The target is bacterial iron(II) transport protein A: MREVLPLDKLDEGEKGKVVDIVGGKGFRMRLVQLGIIPGVEVKIAKSAVLGCPLMVEVNNARIALGRGVASRIWVEKIE

The starting binder is a nanobody, numbered sequentially along its chain: DVQLQASGGGSVQAGGSLRLSCVASQNILRFQALGWYRQVPGSQRERVALIISLTILYAGSVEGRFTISRDNAKNSIYLQMNNLKPEDSAVYYCRAYRGRDYWGQGTQVTVSS

Every structure and binding outcome described here is a computational prediction, and none has been measured in an assay.

## Step 1: L54R

With L54R in CDR2, the nanobody is expected to be a stronger binder. Leu54 holds the target's Asp20 only through a backbone hydrogen bond. Arginine keeps that bond, adds a salt bridge to Asp20 and lies against the target's Arg28. The new charge pair probably outweighs both the repulsion between the arginines and the loss of a hydrogen bond from the binder's Ser53 to Arg28. The mutation is carried forward.

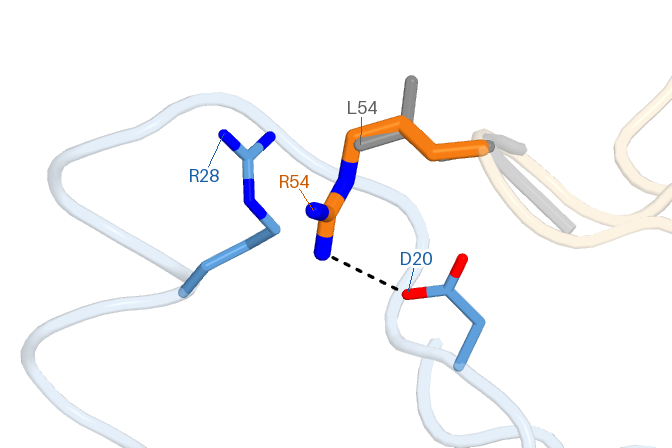
L54R beside target Asp20 and Arg28, with the old side chain in gray, the new one in orange and target residues in blue. In every panel, a dashed line is a polar contact in that particular model; some don't hold up in repeat predictions, and the text doesn't count them.

## Step 2: A33L

A33L, in CDR1, is expected to make a much weaker binder and is dropped. Alanine and leucine both rest on the target's Trp74, but with leucine present, the binder's Ser53 and Leu57 lose touch with target Val22 and Val4, respectively. The extra bulk may wedge the surfaces apart.

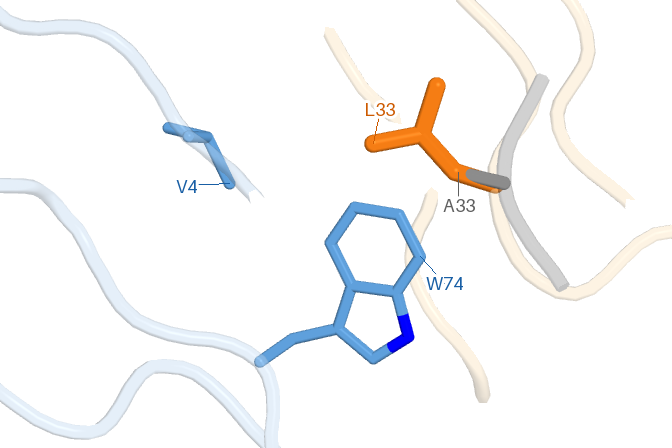
A33L with target Val4 and Trp74.

## Step 3: I52V

The CDR2 mutation I52V yields what is expected to be a stronger binder. Valine, one carbon smaller, still sits against the target's Trp74, and the neighboring Ser53 gains a hydrogen bond to the backbone of target Ile21. Trimming the side chain perhaps lets the loop settle closer. Val52 joins Arg54 in the best design so far.

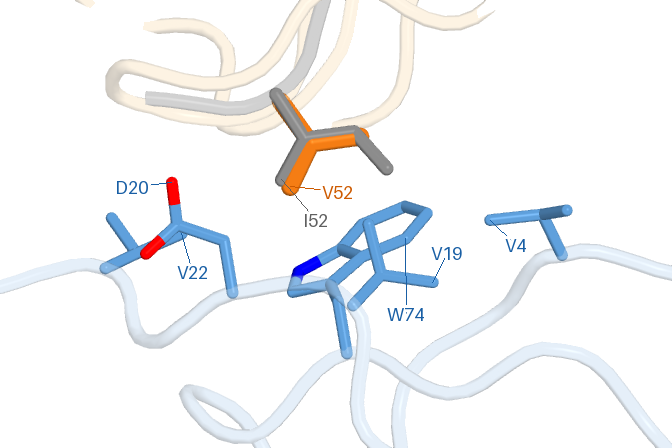
I52V among target Val4, Val19, Asp20, Val22 and Trp74.

## Step 4: Q32R+R54Y+T55E+L57Q

This variant, changed in CDR1 and CDR2, is expected to be a far weaker binder and is set aside. It has no reliably predicted position on the target, so its contacts cannot be read. The replaced residues had engaged the target's Val4, Val19, Asp20, Val22, Arg28 and Trp74. Removing the salt bridge while placing a glutamate near Asp20 could be costly, but no single mutation can be blamed.

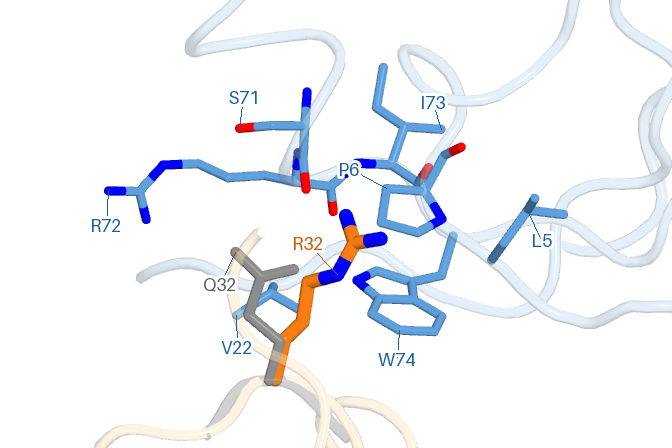
Q32R, with the variant overlaid on the earlier design's pose, near target Pro6, Val22, Arg72 and Trp74.

## Step 5: L34M

After L34M in CDR1, the nanobody is expected to bind about as well as before. Neither hydrophobic side chain makes lasting contact with the target. Elsewhere, the binder's Gln44 gains a hydrogen bond to the backbone of target Met1, while Ser53 loses its bond to Ile21. The best design so far keeps Leu34.

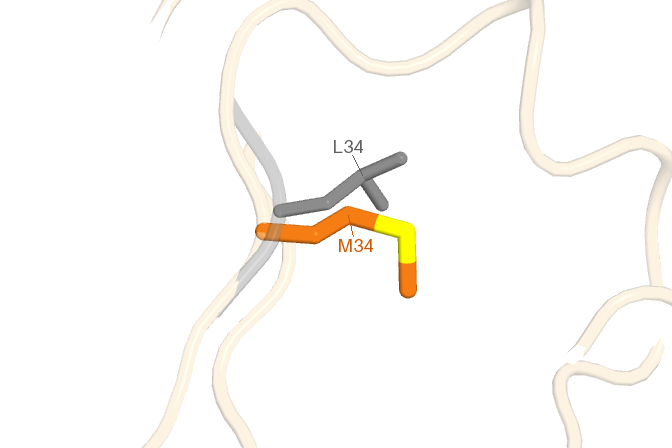
L34M, with no target residue close enough to draw.

## Step 6: V52I+R54L+R98P+G99E

A weaker binder is expected from these CDR2 and CDR3 mutations, so they are not kept. Ile52 still meets the target's Trp74, but Leu54 gives up the Asp20 salt bridge and the contact with Arg28. Pro98 and Glu99 have no stable hold on the target. Undoing steps 1 and 3 is a plausible cause, although the CDR3 changes may contribute.

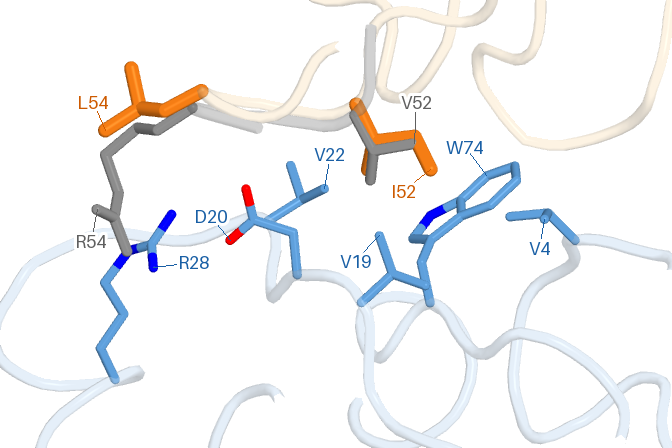
V52I and R54L near target Asp20, Val22, Arg28 and Trp74.

## Step 7: T55R

T55R, in CDR2, is expected to produce a weaker binder. Thr55 fits against the target's Val19 and Asp20, hydrogen bonding to Asp20 through both its backbone and its side chain. Arginine touches the same residues and reaches target Pro38, but loses those bonds and forms no salt bridge. An opposite charge nearby seems to count for little without the geometry to pair up. Threonine stays.

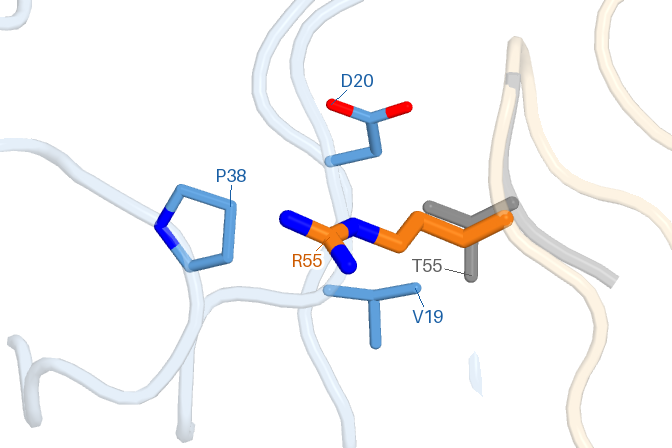
T55R with target Val19, Asp20 and Pro38.

## Step 8: Q32V+S53Y+R54Q+R95M

Spread over all three CDRs, this combination is expected to be a much weaker binder and is discarded. Tyr53 gains contact with the target's Ile21, and its hydrogen bond shifts to the backbone of Gly23. Meanwhile, Val32 cannot hydrogen bond to target Trp74, Gln54 lacks the charge for the Asp20 salt bridge, and Met95 loses arginine's bond to the Val4 backbone. These polar losses may add up, though their shares are unknown.

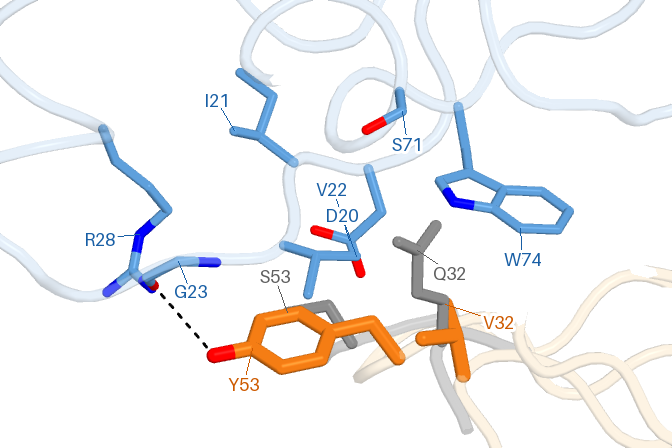
S53Y and Q32V near target Asp20, Ile21, Val22, Gly23 and Trp74.

## Step 9: A33W

With A33W in CDR1, the design is expected to be a far weaker binder. Alanine tucks against the target's Trp74, whereas the tryptophan variant yields no trustworthy model of the complex. Together with A33L, this suggests there is room for only a very small side chain. Ala33 remains.

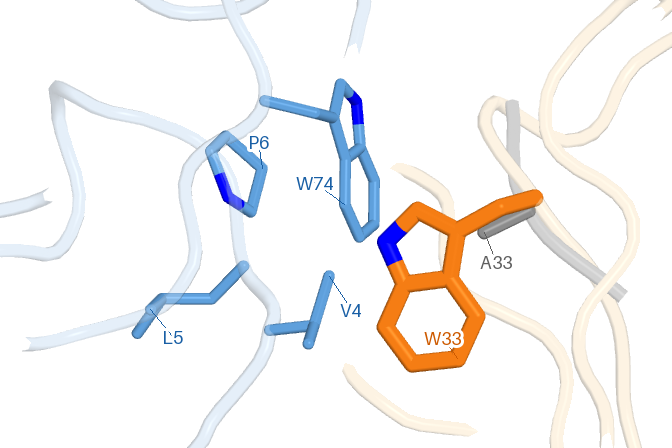
A33W, with the variant overlaid on the earlier design's pose, near target Val4, Leu5, Pro6 and Trp74.

## Step 10: Q32M

The CDR1 mutation Q32M is expected to give a weaker binder. Gln32 lies against the target's Val22 and Trp74 and hydrogen bonds to the tryptophan. Methionine preserves the packing and extends it to target Arg72, but has no amide to make that bond. The polar link appears to be worth more than the added surface, and glutamine is retained.

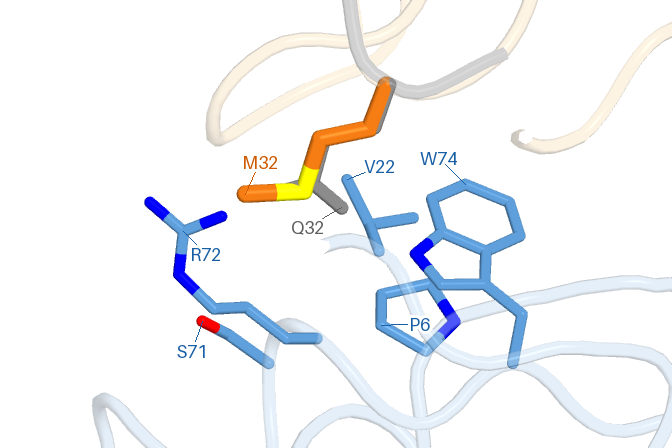
Q32M with target Val22, Arg72 and Trp74.

## Step 11: T55Y

Putting T55Y into CDR2 is expected to make a much weaker binder. Tyrosine touches the target's Asp20 and Pro38, but loses threonine's contact with Val19 and its hydrogen bonds to Asp20. The binder's Ser53 picks up a bond to Asp20, as it also does with T55R, apparently without making up the loss. The mutation is dropped.

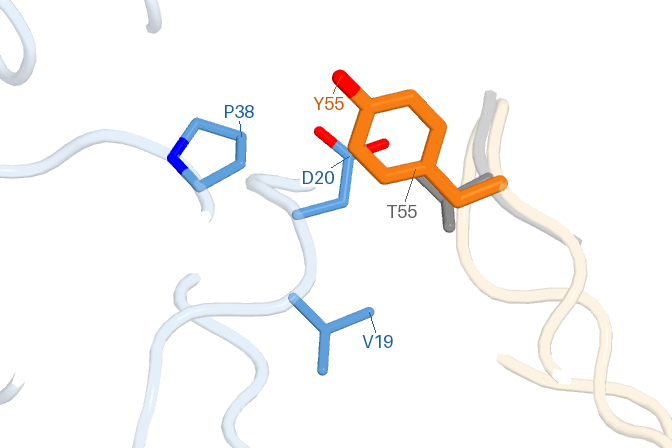
T55Y with target Val19, Asp20 and Pro38.

## Step 12: S53L

S53L, also in CDR2, is expected to be a far weaker binder and goes no further. Leucine covers the target's Asp20, Ile21 and Val22 but lacks serine's hydrogen bond to the Ile21 backbone, which the binder's Arg54 takes over. Farther away, Gln32 loses its bond to target Trp74 and framework Arg47 leaves target Val4. A bulky residue here may shift the whole nanobody.

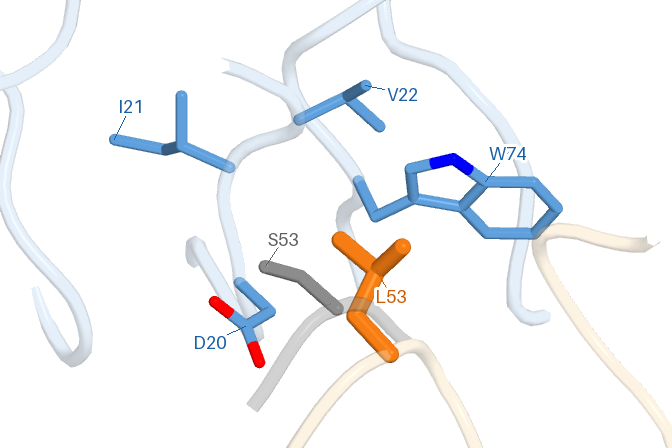
S53L among target Asp20, Ile21, Val22 and Trp74.

## Step 13: L29S+F31M+A33L+R54L

These CDR1 and CDR2 mutations are expected to give a much weaker binder, and the variant is set aside. Positions 29 and 31 have no lasting target contact before or after. Leu33 meets the target's Trp74, with Leu57 again losing target Val4, and Leu54 forfeits the Asp20 salt bridge. Steps 1 and 2 make these leucines the likely causes, which leaves the other mutations hard to judge.

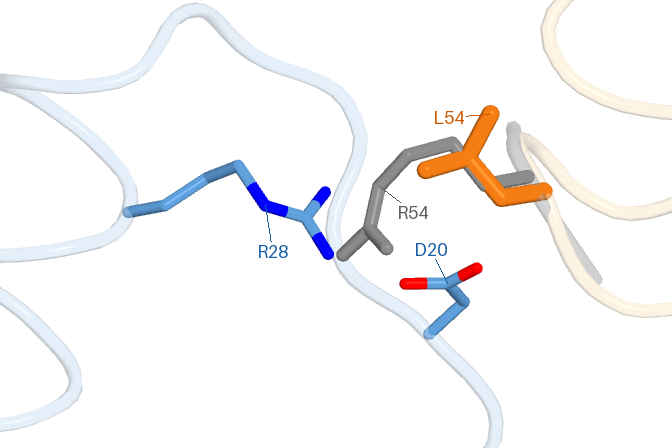
R54L with target Asp20 and Arg28.

## Step 14: Y97T

A far weaker binder is expected from Y97T in CDR3. Tyrosine's broad ring spans the target's Pro6 and Trp74, while threonine reaches only Trp74. CDR2 loosens too, with Ser53 losing its bond to target Ile21 and Arg54 its salt bridge to Asp20. The ring may therefore steady the entire interface, and Tyr97 stays.

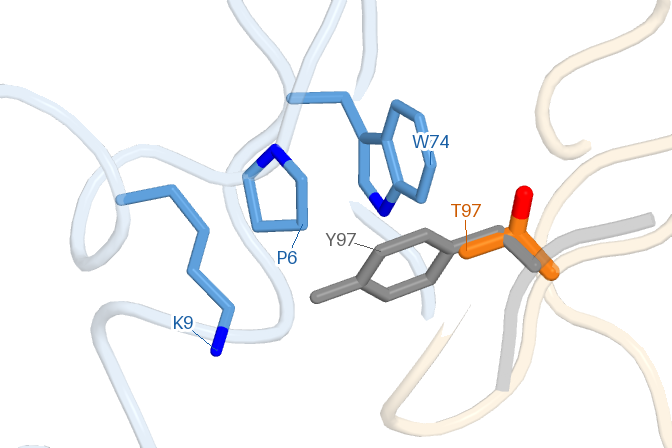
Y97T with target Pro6, Lys9 and Trp74.

## Step 15: G99N

With G99N in CDR3, the design is expected to be neither a stronger nor a weaker binder. Glycine and asparagine alike only graze the target's Lys9, so the added amide seems to find no useful partner. The best design so far is unchanged.

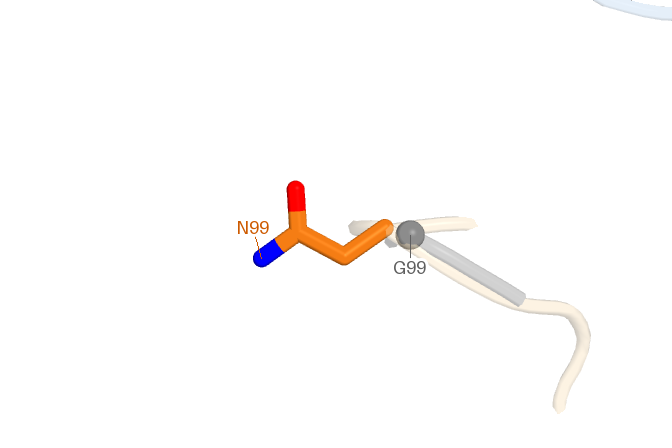
G99N, with no target residue near enough to show.

## Step 16: L29S+L34M+S53G+G99E

This set, spanning all three CDRs, is expected to be a stronger binder and becomes the best design so far. Ser29 and Met34 stay clear of the target, and Glu99 merely brushes its Lys9. Gly53 gives up serine's bond to target Ile21 and only skims Asp20 and Val22, while framework Arg47 gains a hydrogen bond to the backbone of target Arg2.

Glycine may relieve crowding, and glutamate may feel some attraction to Lys9. However, only L34M has been tried alone, with little effect, so the gain cannot be assigned to one mutation.

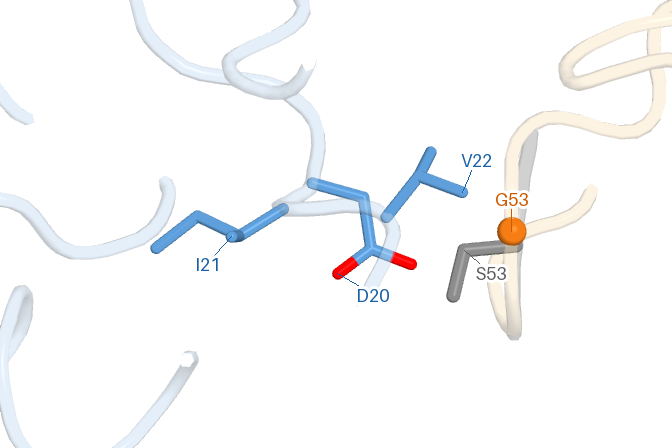
S53G beside target Asp20, Ile21 and Val22.

## Step 17: T55N

T55N in CDR2 is expected to yield a weaker binder and is not kept. Asparagine hydrogen bonds to the backbone of target Val19, but loses threonine's snug fit on Val19 and Asp20 and its bonds to Asp20. The binder's Arg47 also lets go of target Arg2. Being small and polar seems insufficient without threonine's branched shape and hydroxyl.

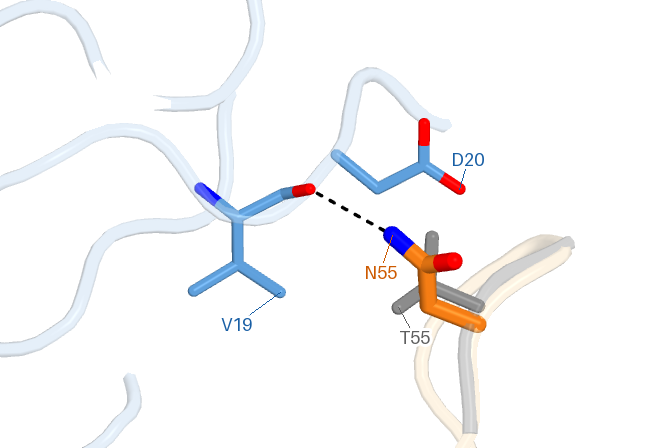
T55N with target Val19 and Asp20.

## What this target wants

The best design overall comes from step 16 and carries L29S+L34M+I52V+S53G+L54R+G99E. It has a confidently modelled interface and is expected to be a much stronger binder than the starting nanobody.

Its sequence is: DVQLQASGGGSVQAGGSLRLSCVASQNISRFQAMGWYRQVPGSQRERVALIVGRTILYAGSVEGRFTISRDNAKNSIYLQMNNLKPEDSAVYYCRAYRERDYWGQGTQVTVSS

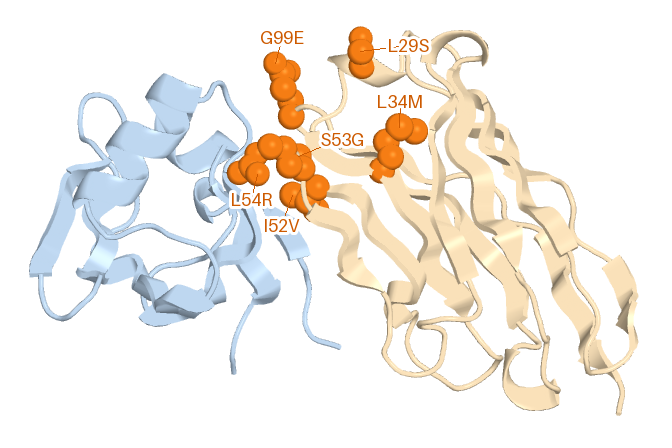
The whole final complex, with the target in pale blue, the binder in pale orange and side chains that differ from the start as orange spheres.

Around the target's Trp74, the predictions favor closely fitted binder side chains: a tiny alanine at 33, a compact valine at 52, a hydrogen-bonding glutamine at 32 and an aromatic tyrosine at 97 that also covers target Pro6.

Along the target strand holding Val19 and Asp20, they favor threonine at 55 for packing and hydrogen bonds, arginine at 54 for a salt bridge, and a small residue at 53.

The binder's hydrophobic Leu50 and Leu57 cover target Val4, Arg95 bonds to that valine's backbone, and Arg47 pairs with target Glu76. These contacts persist in the final model, though none of the residues is tested alone.

The predictions argue against bulk at 33 or 53, shrinking Tyr97, and trading the polar bonds at 32, 54 or 55 for hydrophobic surface. Positions 34 and 99 look more tolerant, with little expected change in binding from the single mutations tried there.